Side-chain preferences of a nanobody designed against the ribonuclease P protein

The target is the protein component of bacterial ribonuclease P, the enzyme that matures the 5′ ends of transfer RNAs. The site spans helices, strands and loops, and mixes hydrophobic side chains with lysines.

Target sequence: MLAKYYKLNIAEFIKKRPSFVKKGPFFAVKIAANGLSYSRFGVVVGKKVNKRATERNKIKRIFYEAIRVRNLQNIAGNDVLIIVYPEINQFAREEVIKAVKGYEFV

Starting nanobody sequence: QVQLQESGGGLVQPGGSLRLSCAASGFTYSDYAMSWVRQAPGEGREWVSDISGDGRYTYYADSVKGRFTIARDNVKNTLYLLMDSLKSDDTAVYYCARMVYNGDDLDLHYYWGQGTQVTVSS

Modelled complex:
């Protein structure tokens, strides 16, 4: 579980923060400079991805766990929003985990 | 209600220039970061550029960096994209966009304009 200190305020970020956009195989990444000695992360999984909240939360945990294990939150300077797309449903769960663990979010 | 209307597209030769405009209404325009996004024939939507509410911070896709400039006029509630050194790969419908988040992780939406066609053709 990523500590709250490293969690992005998603609503504020979406409203006010211009950002650079990168594409993954089933998600987009929005990155903005934050001026801090660490990075913050947010993950959005909408109902179009899965109707069940428990399944959406499982998907979010894949991303947050990969971030935490790789210690990406301690890399300086980035606020990072990850937006998951319905295309994730075209991949086996093991393929999703592999793609997320290997992606350069920062 | 939120309305976005793009204009200024057209046919240009490679190396040419265009200025796109987007008229915004139905929300407090200066409070929001705004985006340009484009869609080429047969492709998905590609992010082009972002600008902060006050206009001071900008970001560009690598494919347009150094050639395109995003700007806004918060008095006229207008977003601009100044496009220079245009290439055939820039041919697309260009959309002015505002991202929306309902705060519950349930939906992530964009408000989009109707789009304006840019065609770069020799």
């Amino acid at each position: 579980m990523l500590a709250k200190y490293y969690k992005l305020n998603i609503a504020e970020f979406i409203k006010k923060r211009p950002s650079f956009v990168k594409k993954g195989p089933f998600f987009a990444v929005k990155i903005a400079a934050n001026g801090l000695s660490y990075s913050r992360f947010g993950v959005v999984v909408g109902k179009k991805v899965n109707k069940r909240a428990t399944e959406r939360n499982k998907i979010k945990r894949i991303f947050y766990e990969a971030i935490r294990v790789r210690n990406l939150q301690n890399i300086a300077g980035n606020d990072v929003l990850i937006i998951v797309y319905p295309e994730i449903n075209q991949f086996a769960r093991e393929e999703v985990i592999k793609a997320v663990k290997g992606y350069e979010f920062v | 209600q939120v309305q976005l209307q793009e204009s200024g597209g057209g046919l240009v030769q490679p190396g040419g220039s265009l200025r796109l405009s987007c008229a915004a209404s139905g929300f407090t325009y200066s409070d929001y970061a705004m985006s340009w996004v484009r869609q080429a024939p047969g492709e998905g939507r590609e992010w082009v550029s972002d600008i902060s509410g006050d206009g001071r911070y900008t970001y560009y896709a690598d494919s347009v960096k150094g050639r395109f400039t995003i700007a806004r006029d918060n008095v006229k509630n207008t977003l601009y994209l100044l496009m220079d050194s245009l290439k055939s790969d820039d041919t697309a419908v260009y959309y002015c966009a505002r991202m929306v988040y309902n705060g519950d992780d349930l939906d992530l939406h964009y408000y989009w304009g109707q789009g304006t066609q840019v065609t770069v053709s020799s």

All structures and outcomes below are computed predictions, which real binding may not follow. Residues are numbered sequentially along each chain, not by an antibody scheme. Mutated residues always belong to the nanobody, and the residues they touch to the target. Each variant is made from, and compared with, the running best, initially the starting design.

The first variant is Y32->F/Y101->W. In CDR1, Y32 rests against target K15, while Y101 in CDR3 covers a hydrophobic patch of I10, A11, I14 and V44. The variant ranks far worse. It cannot be placed reliably on the target; tryptophan may be too bulky for the patch, but the two mutations are not separated.

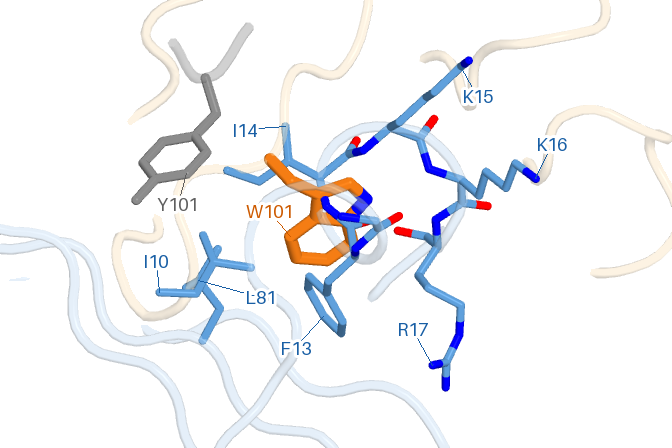
Y101->W overlaid on the earlier pose near I10, I14 and K15, with the old side chain gray, the new one orange and target residues blue. Throughout, dashed lines are the polar contacts of just the one model drawn; the text follows the consensus of the predictions, so the two can differ.

In D50->Q/D105->I, two aspartates are replaced. D50 in CDR2 touches P18, hydrogen bonds to the S19 backbone and forms a salt bridge with K30, whereas D105 in CDR3 only grazes V45 and R56. Predicted binding is much weaker. No dependable pose emerges, and losing the charge paired with K30 is one plausible cause.

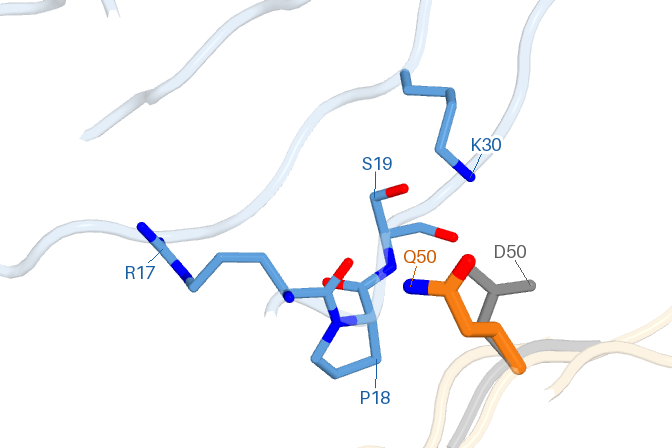
D50->Q overlaid on the earlier pose, beside target P18, S19 and K30.

L106->D changes a CDR3 leucine that brushes G46, K47 and R56. The variant is predicted to bind more tightly and becomes the running best. The aspartate contacts V44, hydrogen bonds to the V45 backbone and forms a salt bridge with K60. A carboxylate probably suits these basic surroundings better than a loosely held hydrocarbon.

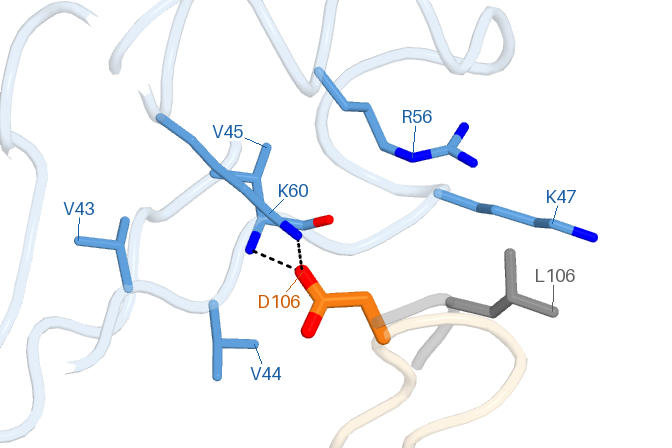
L106->D with target V44, V45 and K60.

Y101->L puts an aliphatic side chain in place of the ring covering I10, A11, I14 and V44. It ranks about the same, and tyrosine is retained. Leucine reaches only A11 and I14, and nanobody D106 loses its contacts with V44 and V45. Hydrophobic cover of part of the patch may therefore suffice.

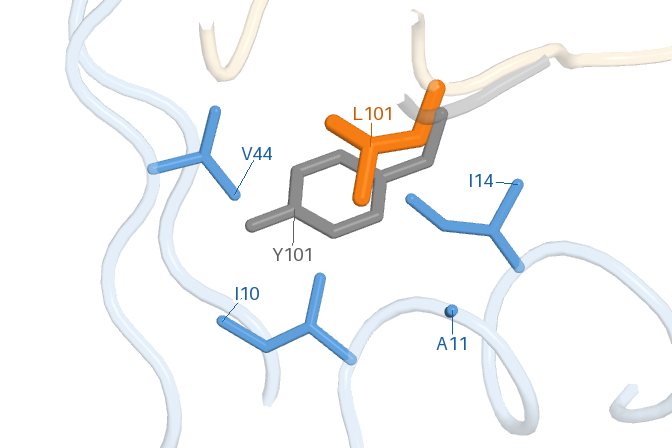
Y101->L with target I10, A11, I14 and V44.

A33->D alters a CDR1 alanine that lies against K16 and shares a backbone-to-backbone hydrogen bond with K15. The mutation is predicted to destabilize the complex severely. The pose becomes uncertain, suggesting that, despite the nearby lysines, there is little room here for a carboxylate.

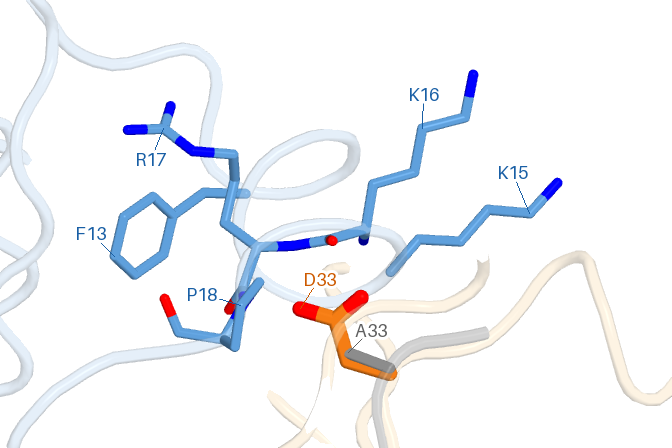
A33->D overlaid on the earlier pose, near target K15, K16 and P18.

Y29->F/V100->G involves Y29 in CDR1, which has no consistent target contact, and V100 in CDR3, which skims I14. This pair ranks better, and both mutations are carried forward. F29 remains out of steady contact and G100 still only skims I14, so the contacts do not explain the gain.

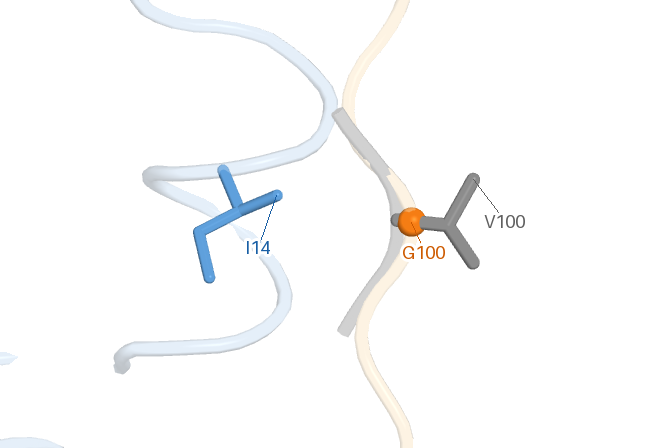
V100->G beside target I14.

L108->R replaces a CDR3 leucine seated against I14 and I83. The nanobody is predicted to bind far more weakly. It has no reliable placement, probably because a long, charged side chain is costly to bury between isoleucines.

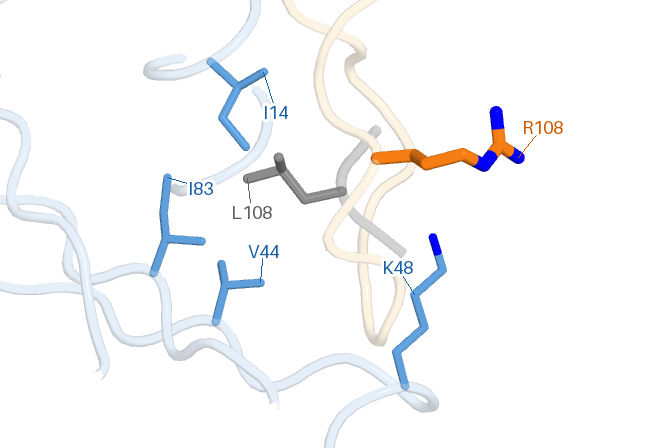
L108->R overlaid on the earlier pose, near target I14, V44 and I83.

Y59->F/Y101->E changes two tyrosines. Y59 in CDR2 lies along P18, S19, F20 and A32 and hydrogen bonds to the backbone of target A33; Y101 covers the hydrophobic patch. The result ranks far worse. With the pose unresolved, the missing hydroxyl at 59 and the charge on the patch are both possible causes.

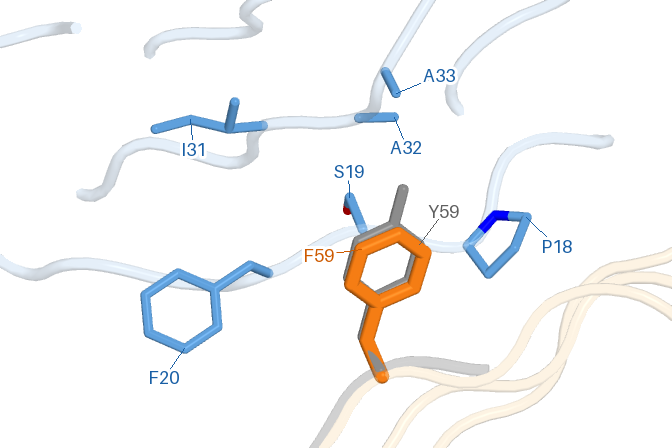
Y59->F overlaid on the earlier pose, with target P18, F20, A32 and A33.

D31->W enlarges a CDR1 residue in marginal contact with K15 and K16. A large destabilization is predicted. Tryptophan meets K15 and makes a backbone hydrogen bond with K16, and nanobody Y57 gains contact with P18. However, nanobody A33 loses target K16 and P18, and framework W47 loses target F20, so the added bulk seems to disturb packing elsewhere.

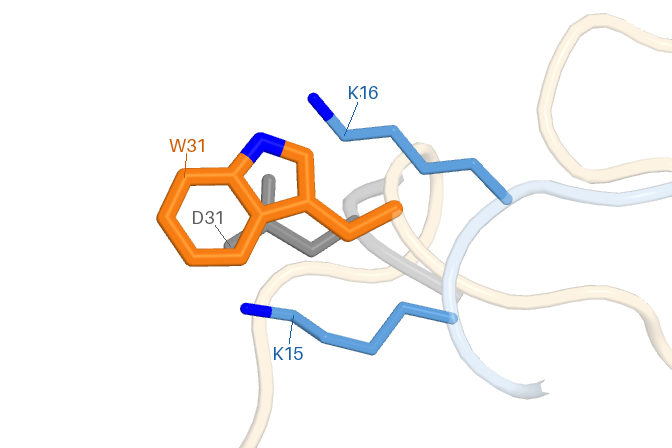
D31->W with target K15 and K16.

A33->D is next made in the current background, where the alanine touches P18 as well as K16 and keeps its bond to K15. Once again it ranks far worse. The nanobody cannot be positioned with confidence, consistent with a tight space around the methyl group.

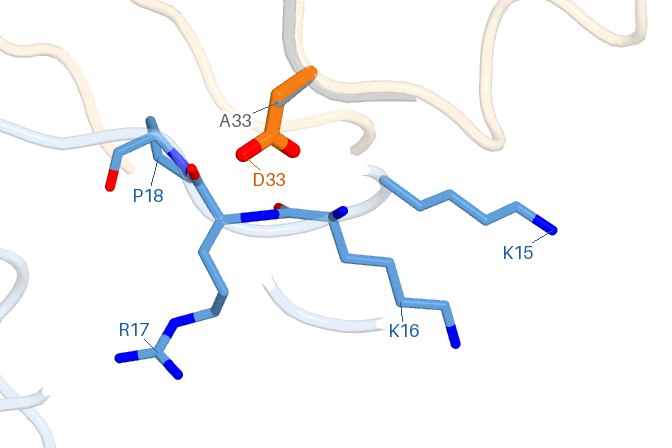
A33->D overlaid on the earlier pose, alongside target K15 through P18.

Y101->W/D106->L changes the tyrosine on the hydrophobic patch and the aspartate that engages V44, V45 and K60. Binding is predicted to be much weaker. No trustworthy pose results. Leucine cannot keep the salt bridge, and tryptophan may add crowding.

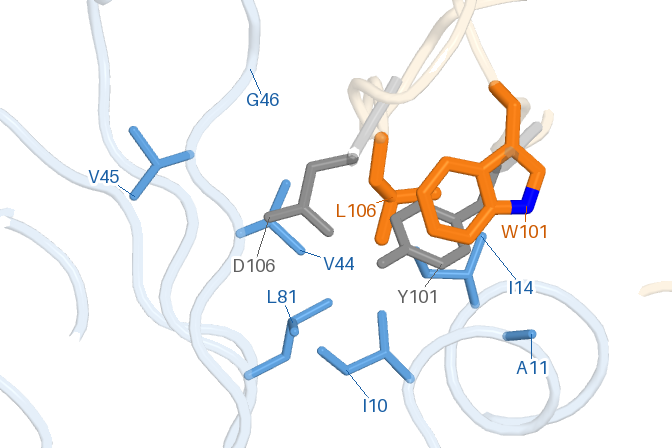
Y101->W/D106->L overlaid on the earlier pose, near target I10, I14, V44 and V45.

Y32->N/Y101->N substitutes small amides for the rings lying against K15 and the hydrophobic patch. Together they are predicted to destabilize the complex greatly. The binding geometry is uncertain, and the loss of nonpolar surface at either position could be responsible.

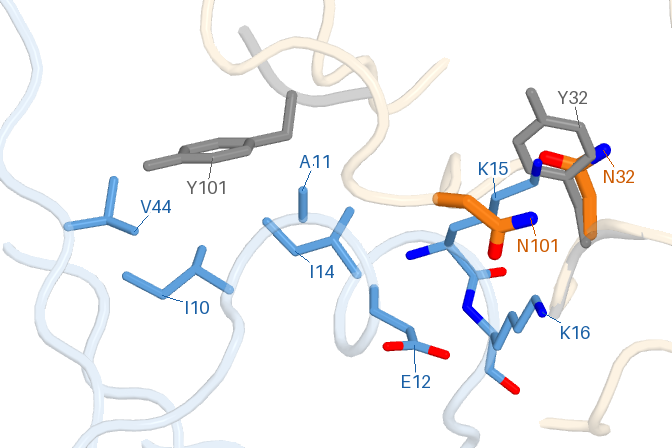
Y32->N/Y101->N overlaid on the earlier pose, with target I10, I14, K15 and V44.

D105->G/D106->L removes adjacent acids: D105 now leans on K47, and D106 engages V44, V45 and K60. This variant ranks worse. Glycine only brushes V45, and leucine returns to glancing contact with G46, K47 and R56. The earlier single mutation at 106 suggests that losing this aspartate explains at least part of the decline.

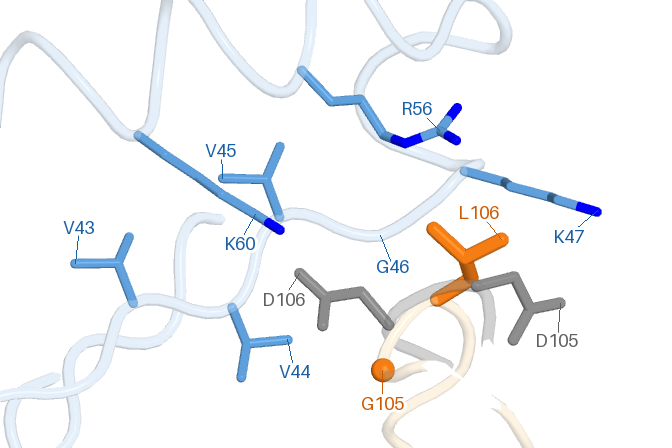
D105->G/D106->L with target V45, K47, R56 and K60.

D50->T changes only the aspartate that contacts P18, the S19 backbone and K30. The variant is predicted to bind much more weakly. Threonine keeps P18 but loses the hydrogen bond and salt bridge. Nanobody A33 and Y59 also lose contacts, while D31 and Y57 gain some. The carboxylate appears to help seat the neighboring loops.

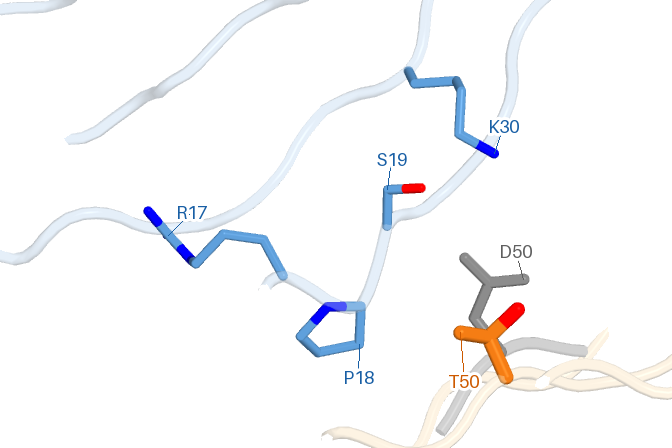
D50->T with target P18, S19 and K30.

Y32->I/Y101->F places purely hydrophobic residues where tyrosines meet K15 and the patch around I14. It ranks worse than the running best. Both new side chains keep the same partners, so the contacts leave the difference unexplained.

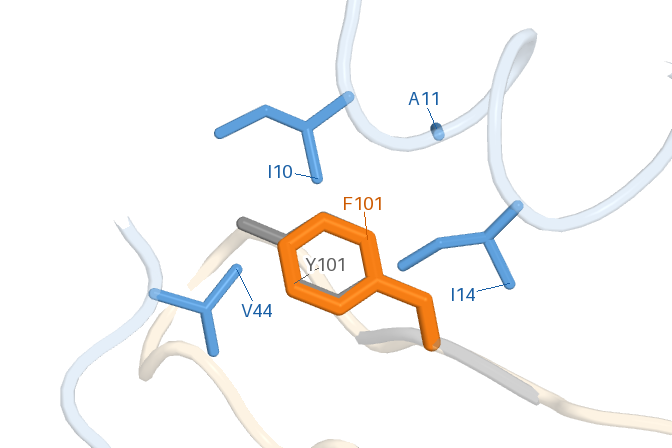
Y101->F with target I10, A11, I14 and V44.

A33->Q/D50->L alters the alanine beside K15, K16 and P18 and the aspartate bonded to S19 and K30. The complex is predicted to be strongly destabilized. Glutamine keeps the K15 bond and adds hydrogen bonds to the I14 and R17 backbones, but leucine makes no lasting contact. Nanobody D31 gains a salt bridge with K15, while W47 and Y59 lose packing. The new bonds apparently cannot offset these losses.

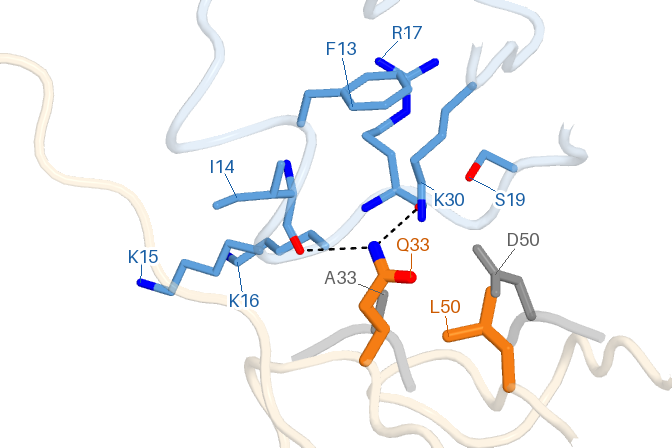
A33->Q/D50->L with target I14, K15, R17, S19 and K30.

L108->V shortens the side chain resting on I14 and I83. Tighter binding is predicted, and the mutation joins the running best. Valine keeps I83 and touches V44 in place of I14, suggesting that a compact, branched residue fits the strand surface better.

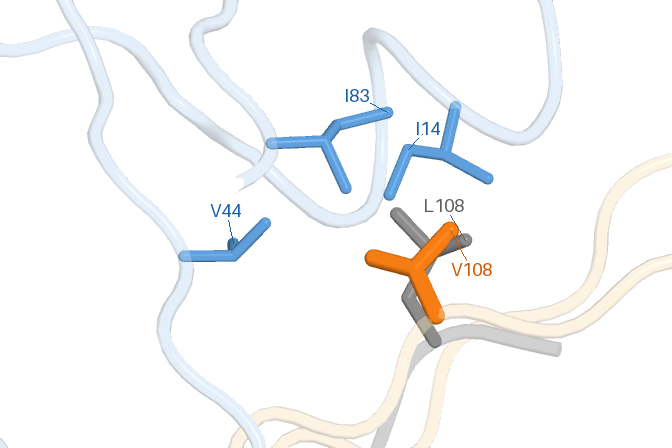
L108->V with target I14, V44 and I83.

M99->L/Y101->V changes a CDR3 methionine lying against I14 and K30, together with the tyrosine on the hydrophobic patch. The combination ranks far worse. Its pose is unreliable; valine may be too short for the patch, or leucine may fit less readily than the flexible methionine.

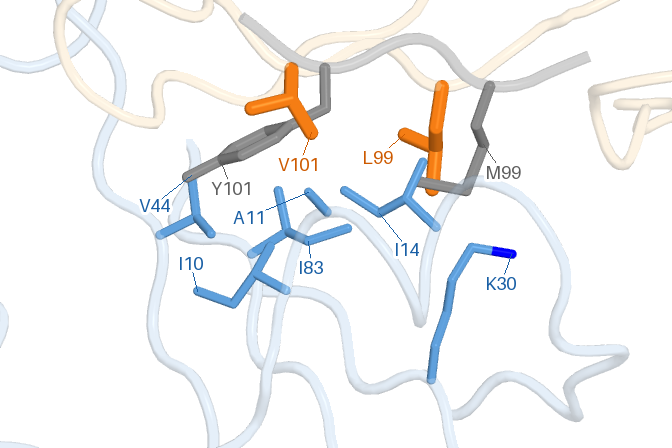
M99->L/Y101->V overlaid on the earlier pose, near target I14, K30, V44 and I83.

A33->E introduces a long acid at the alanine that contacts K15, K16 and P18. Much weaker binding is predicted. Glutamate forms a salt bridge with K30, but the pose shifts, the K15 backbone bond disappears and nanobody D50 loses its hold on P18 and S19. Despite new contacts elsewhere, reaching K30 seems to pull the interface out of register.

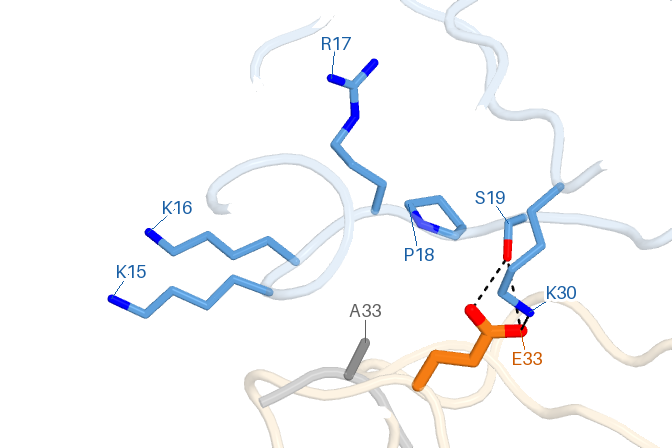
A33->E with target K15, P18, S19 and K30.

The best design overall carries Y29->F/V100->G/L106->D/L108->V. It ranks far better than the start, and its interface is predicted with confidence.

Final nanobody sequence: QVQLQESGGGLVQPGGSLRLSCAASGFTFSDYAMSWVRQAPGEGREWVSDISGDGRYTYYADSVKGRFTIARDNVKNTLYLLMDSLKSDDTAVYYCARMGYNGDDDDVHYYWGQGTQVTVSS

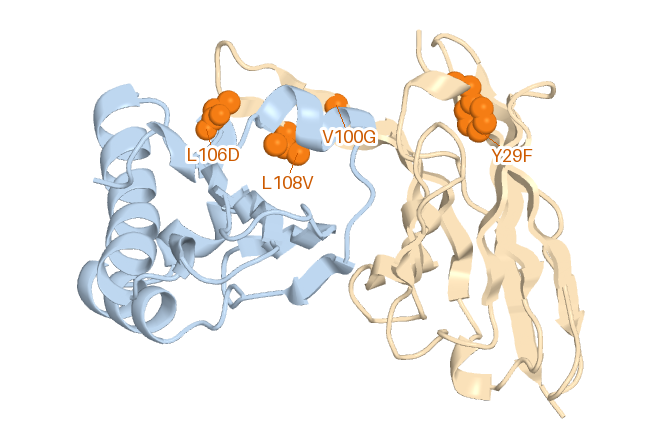
The final complex, with the target pale blue, the nanobody pale orange and side chains that differ from the start as orange spheres.

The predictions favor a binder that fits closely along target K15 to V21, with a small alanine at nanobody position 33 and the aromatic Y32, W47 and Y59 around it, although these rings are not tested individually. They favor aspartates at 50 and 106, paired with target K30 and K60 and hydrogen bonded to the target backbone. Over target I10, I14, V44 and I83 they favor hydrophobic side chains: tyrosine or leucine at 101 and valine at 108, with M99 retained alongside. They disfavor removing either paired aspartate, placing arginine at 108 or tryptophan at 31, and putting an acid at 33. On this lysine-rich surface, a new salt bridge is expected to help only when the surrounding fit is preserved.